The target is restriction endonuclease subunit S from Morganellaceae, possibly a single domain of it.

Target sequence: MIEGVSSSTLVTLSDLVTIQAGYPFRGAIRDIPSGSVKAVQAKDISELGELIYSDLIVTDLTGKREPDWLKKGDILFSAKGAKHIASYVDYDLENTTCAPSLFLLHLKSKWQGLVNTQFLTWQLNQSPAQQYFKRSAEGSFQISIRKSVVYSI

Starting binder sequence: MKKKKYELRVHPKDMDPRELFREAFEYPKGYGPLTKKDKKQLKKFARKILKSSGSSPEDLIAEVDKVE

Predicted complex (target, then binder):
Amino acid sequence: MIEGVSSSTLVTLSDLVTIQAGYPFRGAIRDIPSGSVKAVQAKDISELGELIYSDLIVTDLTGKREPDWLKKGDILFSAKGAKHIASYVDYDLENTTCAPSLFLLHLKSKWQGLVNTQFLTWQLNQSPAQQYFKRSAEGSFQISIRKSVVYSI
Amino acid sequence: MKKKKYELRVHPKDMDPRELFREAFEYPKGYGPLTKKDKKQLKKFARKILKSSGSSPEDLIAEVDKVE
């Protein structure tokens, strides 16, 4: 019998994803029904990490800089205060970004296909990762991750 | 010295969704009994990853509900 010894490579979350702060809207986000942009706020993420799309505020950008747009497979991460909730972006959304209370985690191109971000999102909300975030500086993304080859042996 | 470092795992995007669920289902067991919150999260995860495959998650959800 050959029991496989782990051959996985140790990386950090920041090695897998780019990390961007949310768009710096000026003050409270204004509700502009005819606006050109949707914004995800912390209130749109449930306590179990589900992104709720039905009530996203419609607004306009408050500056000239283009926001980081959400894409299917992105992870939204709330790291303010004691709450550390990851949420998976289920669909390619049009003209949608996130508020400054959230970080946008986008899988780096070299990892596309190699990292299932639905699983990564789920795992970040589990006790082991949550314990790391509680002990770490706010916005720390140096949590260690082992790449596993699930289909070997 | 060989202290176990806490480690997260990654899996390929195209991994079979039911295998992916098995990895998720077994992962929390190494860290104690499943809580009520853990079960809710596993059920939501099952529904989400099987949504696009056309496969029903109900047998997996039933397995979660059987865990003490």

All structures and binding outcomes described here were computed, not measured.

The first candidate was L8Y+P12N. L8, on the binder's strand, packed against target Q123, I143 and I145 and made a backbone hydrogen bond with R146, while binder P12 only grazed the target's G113–N116 loop. Predicted affinity fell. The binder shifted, with Y8 lying against target L13, L120, Q123 and L124 and bonding to the backbone of V11 instead. The larger ring may have pushed the strand out of place, though P12N could also have contributed.

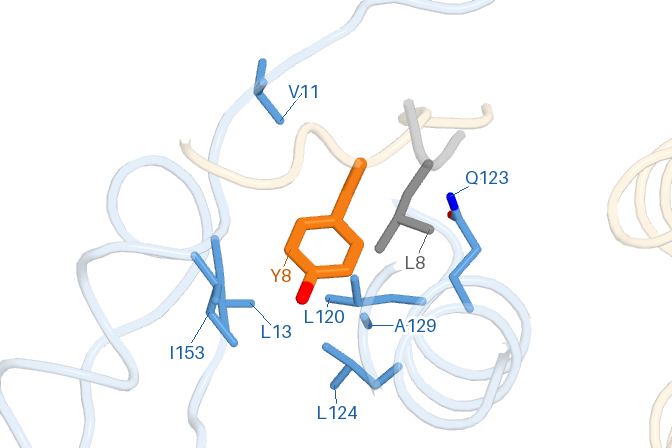
L8Y near target V11, L13, L120, Q123 and L124, with the old side chain gray, the new one orange and target residues blue. These views use one predicted model apiece and draw its polar contacts as dashes; the description keeps to bonds found in a majority of the models.

R9N altered the next strand residue, whose backbone hydrogen-bonded to target Q123. Predicted binding was much weaker. N9 lost that bond and hardly reached the target, and binder K13 and P28 lost contacts too. Asparagine favors strands less than arginine does, so it may have disturbed the local backbone.

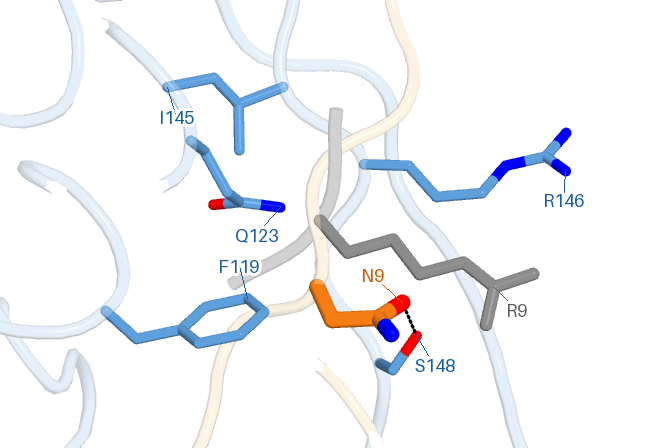
R9N beside target F119, Q123 and R146.

R9K+E23Y combined another change at that position with one in the binder's first helix, where E23 rested on target F119. Computed binding went down sharply. K9 kept the Q123 bond and Y23 still met F119, but the binder moved, and its E7 no longer packed on target R146. Keeping a positive charge at position 9 was not enough in this pair, although either change could have been responsible.

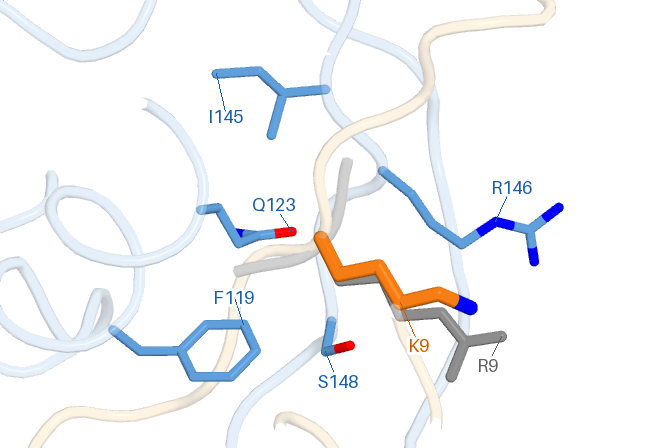
R9K beside target F119, Q123 and R146.

Y6F+Y27F removed two hydroxyls. Y6, in the loop before the binder's strand, touched target P128, and Y27, in the first helix, touched W122, Q123 and P128. Predicted affinity stayed about level, and the parent sequence was kept. F6 added contacts with target A129 and I143, while F27 retained the tyrosine's partners.

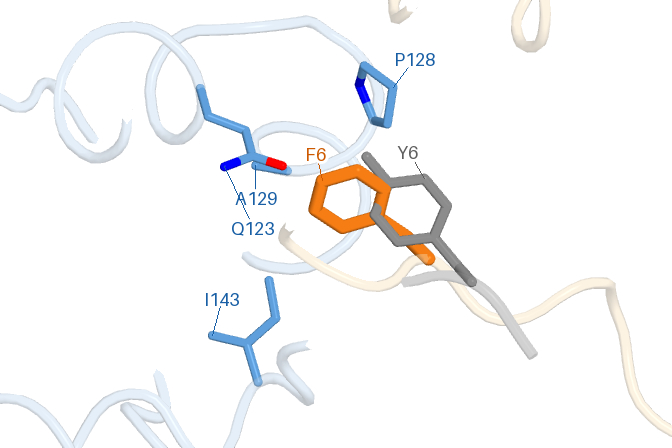
Y6F with target P128, A129 and I143.

In E7V+P12S, the binder gave up a glutamate that formed a salt bridge with target R146, along with the peripheral proline. Predicted binding was far weaker, and the complex could not be modelled reliably. Valine cannot pair with arginine's charge, a plausible cause, but this was also the second pair to replace P12, which may have stiffened its loop.

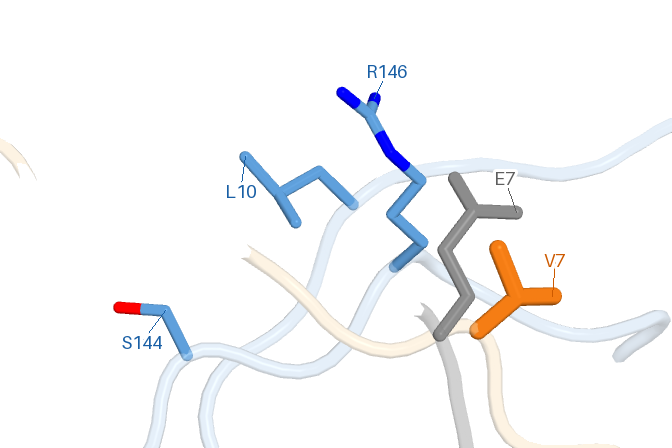
E7V near target L10, S144 and R146.

Y31H+L42W changed a binder loop residue lying on target P128 and a second-helix residue lying on W122. Predicted affinity fell steeply. No dependable binding arrangement emerged. Tryptophan may have been too bulky against W122, or histidine a poorer cover for the proline.

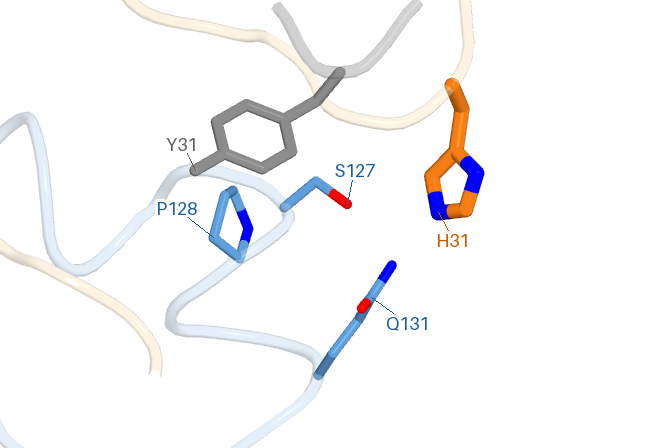
Y31H, overlaid on the parent's pose, near target S127, P128 and Q131.

K40Q+F45V lay wholly in the binder's second helix, where K40 touched target L48 and F45 packed against Q118, F119 and W122. Computed binding went down a long way, leaving the binder's placement uncertain. Valine is much smaller than phenylalanine and less suited to helices, so it probably left the aromatic patch poorly covered, though it was not tested alone.

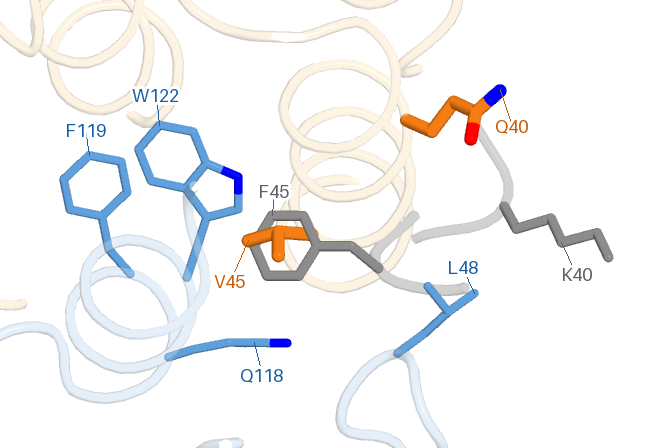
F45V and K40Q with target L48, Q118, F119 and W122.

E23I+Q41F made two polar helix positions hydrophobic. Binder E23 lay on target F119, and binder Q41 touched L48 and hydrogen-bonded to Q126. The result was much weaker predicted binding, with no trustworthy model of the contacts. A rigid ring at 41 may have crowded the target, or isoleucine may have fitted badly at 23.

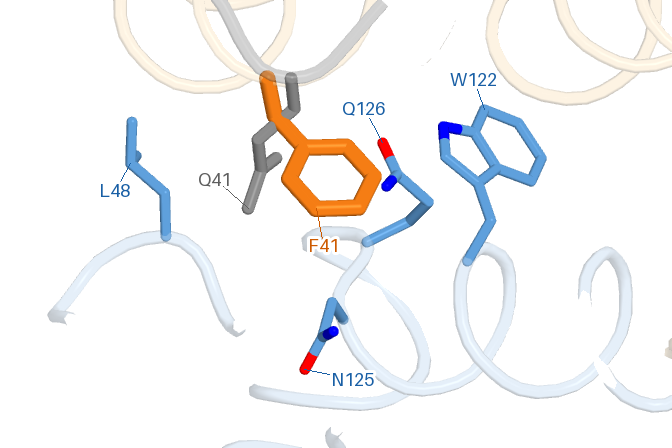
Q41F among target L48, W122, N125 and Q126.

Y6F was then tried alone, at the binder tyrosine that touched target P128. Predicted affinity rose, and this candidate became the parent sequence. F6 again reached target A129 and I143 as well as P128, a nonpolar patch that probably suited a ring without a hydroxyl. The comparison also suggested that Y27F had cancelled this gain in the earlier pair.

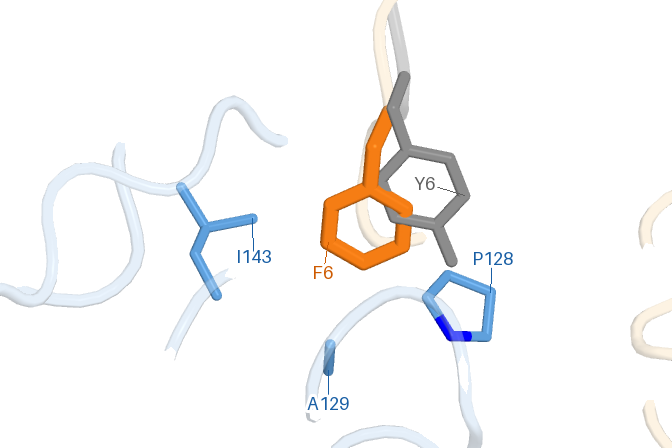
Y6F against target P128, A129 and I143.

H11A+Q41G shrank two binder side chains. H11, just past the strand, made a backbone hydrogen bond with target N116 and touched F119 and V150; Q41 contacted L48 and Q126. Predicted binding was stronger, and both changes joined Y6F in the parent sequence. A11 kept the N116 bond and the F119 contact, while G41 made almost no contact. Binder R9 now packed on target F119, and binder K13 moved its backbone bond from G113 to L114. Removing bulk may have let the binder settle better, but neither change could be credited separately.

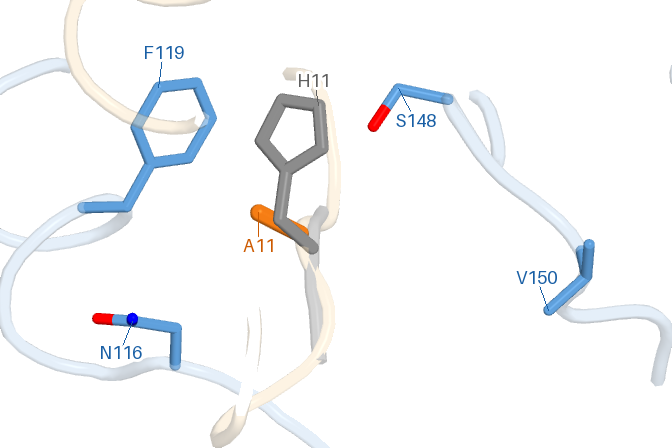
H11A near target N116, F119, S148 and V150.

L8T+L20K replaced two binder leucines. L8 now packed against target Q123, L124, I143 and I145, with backbone bonds to S144 and R146, and L20, in the first helix, lay on F119. Computed binding went down heavily, and the model offered no reliable docking position. Both changes put polar groups against largely hydrophobic surface, which likely cost packing.

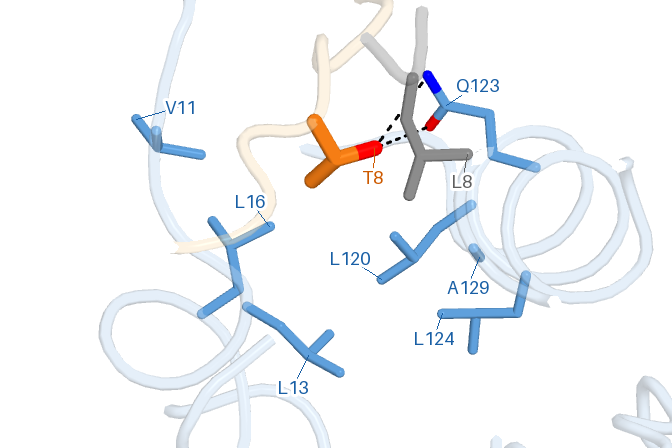
L8T among target V11, L13, L16, L120, Q123 and L124.

K40E reversed the charge of the binder lysine touching target L48. Predicted affinity was essentially unchanged, so the parent sequence stayed. E40 still packed on L48, although binder R9 lost its F119 contact. Charge seemed to matter little here, which pointed further toward F45V as the problem in K40Q+F45V.

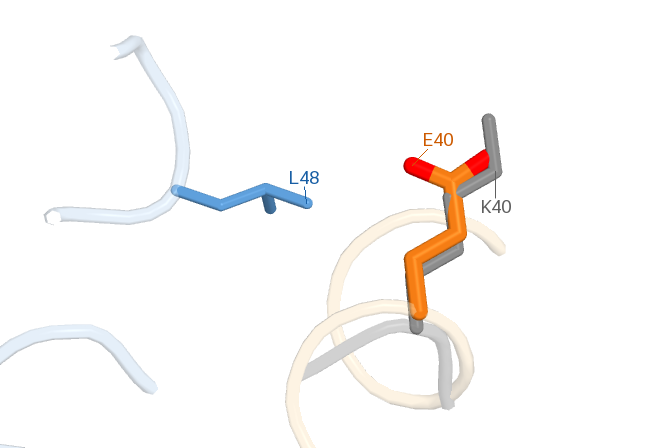
K40E next to target L48.

V10T+P28A altered a binder strand residue packed against target V115 and I145 and a first-helix residue on W122. Computed binding held roughly steady, and neither change was adopted. A28 still touched W122, whereas T10 only brushed target L16, F119 and I145. Threonine's branched, valine-like shape may have preserved the strand despite the looser packing.

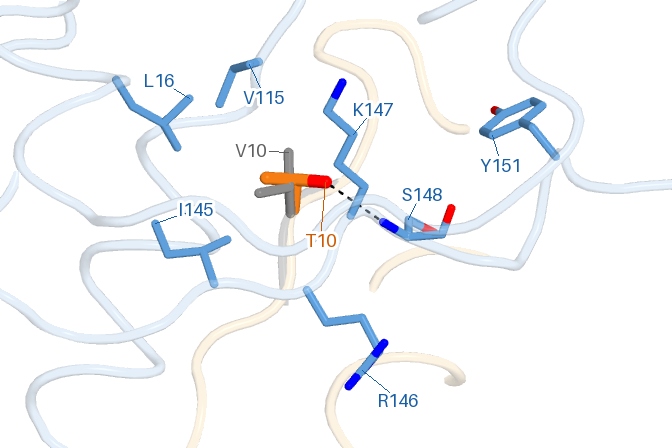
V10T near target L16, V115, I145 and Y151.

L8F+A24V enlarged the binder's strand leucine, seated by target I143 and I145, and a first-helix alanine facing F119 and W122. Predicted affinity fell markedly. V24 kept its partners, but the binder shifted, and F8 packed against target L13, L120, Q123, L124 and I153 without the backbone bonds to S144 and R146. The resemblance to L8Y suggested that a ring at 8 dislodges the strand, though A24V may have added strain.

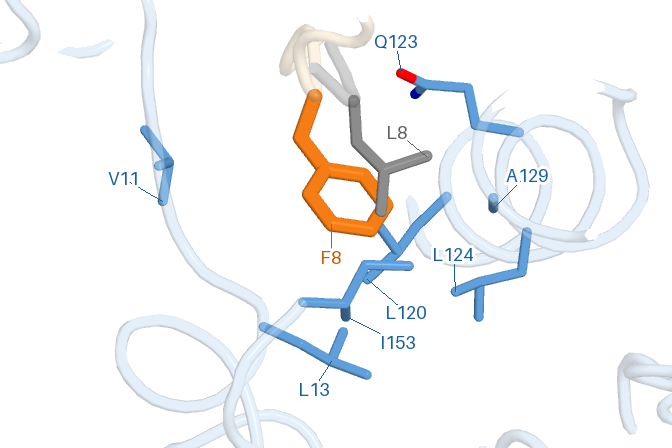
L8F among target L13, L120, Q123, L124 and I153.

A24I+D38E changed the same alanine, against target F119 and W122, and a second-helix aspartate that hydrogen-bonded to both the side chain and backbone of target S127. Predicted binding was much weaker. The binder's position could not be established. Isoleucine may have overfilled a tight space, or the longer glutamate may have overshot S127.

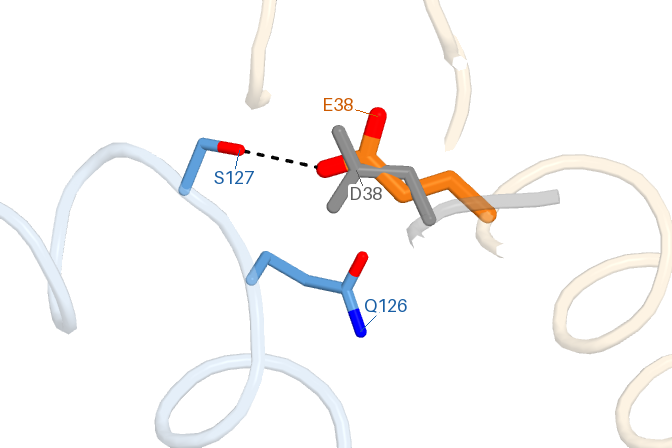
D38E beside target Q126 and S127.

V10T alone revisited the binder valine that touched target V115 and I145. There was no appreciable change in predicted affinity, and the parent sequence was retained. T10 packed on target Y151 this time. Its contacts differed between the two candidates, suggesting that this site tolerated some rearrangement.

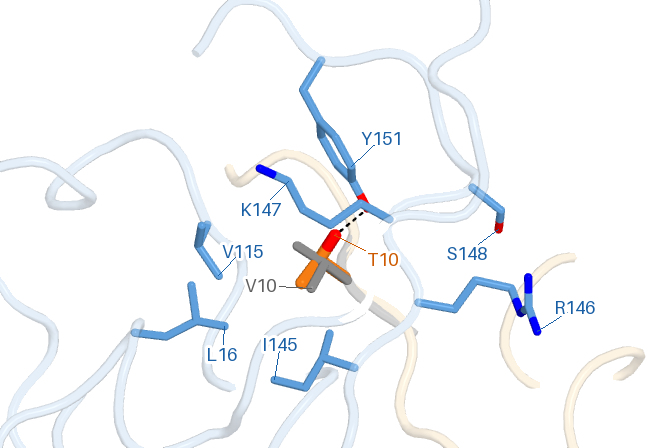
V10T with target V115, I145 and Y151.

A11L enlarged the binder alanine that touched target F119 and bonded to the backbone of N116. Computed binding remained about the same, and alanine stayed. L11 preserved both interactions; binder L20 gained a contact with target N116, while binder E23 lost F119. Histidine, alanine and leucine all supported the backbone bond, so small size did not appear essential here.

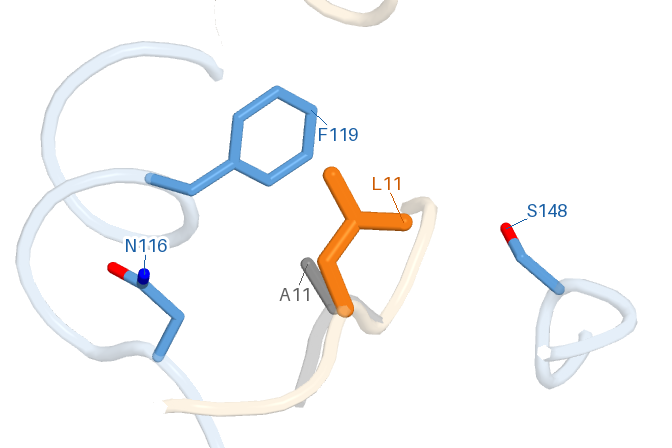
A11L near target N116, F119 and S148.

F45M+I49Q changed the binder phenylalanine covering target Q118, F119 and W122, plus a second-helix isoleucine that scarcely reached Q118. Predicted affinity fell substantially. Q49 gained a hydrogen bond to Q118, but M45 touched only W122, and binder R9, E23 and A24 all lost their packing on F119. As with F45V, losing the ring was the likely cause, though again a second change was present.

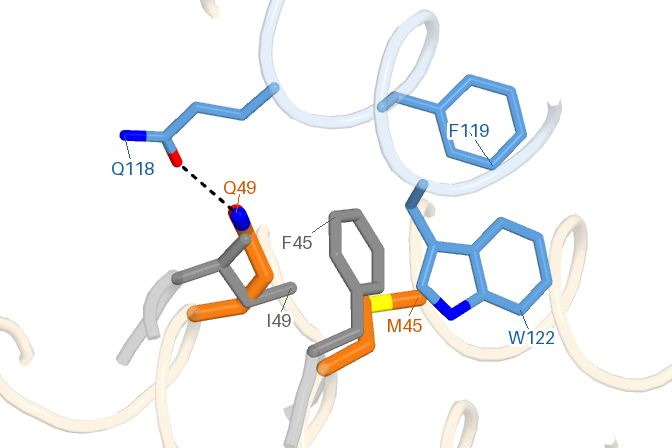
F45M and I49Q with target Q118, F119 and W122.

The best design was Y6F+H11A+Q41G, with far stronger predicted binding than the start and a confidently modelled interface.

Final binder sequence: MKKKKFELRVAPKDMDPRELFREAFEYPKGYGPLTKKDKKGLKKFARKILKSSGSSPEDLIAEVDKVE

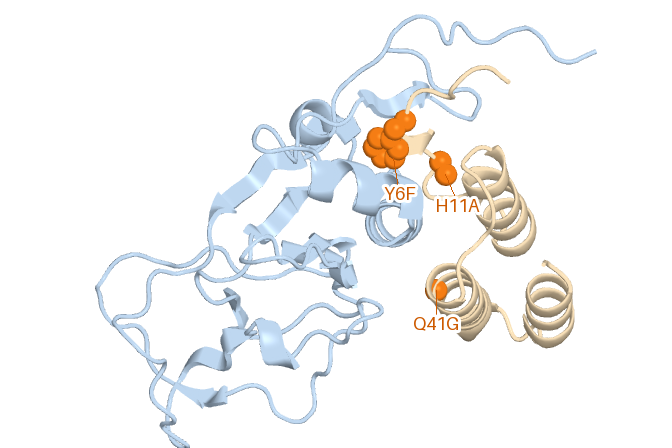
The final complex, with the target pale blue, the binder pale orange and side chains that differ from the start as orange spheres.

The predictions favor a binder that pairs a strand with target S144–R146 and covers F119, W122 and P128 with two helices and nearby loops. The clearest single-change evidence supports phenylalanine over tyrosine at binder position 6, against target P128, A129 and I143, and arginine over asparagine at 9. Alanine at 11 and glycine at 41 were favored together.

Evidence from paired changes is less certain. On the binder's strand side, it favors an acidic E7 facing target R146 and a medium-sized hydrophobic L8. In the helices, it favors hydrophobic L20, small A24 and aromatic F45 around target F119 and W122, with Y27 retained and the short D38 bonding to target S127. Binder positions 10, 11, 28 and 40 tolerated alternatives with little predicted effect. The changes to avoid, all seen in pairs with weaker predicted binding, are rings or threonine at 8, branched side chains at 24, added bulk at 41 or 42, replacements for P12, E23 or Y31, and loss of the ring at 45.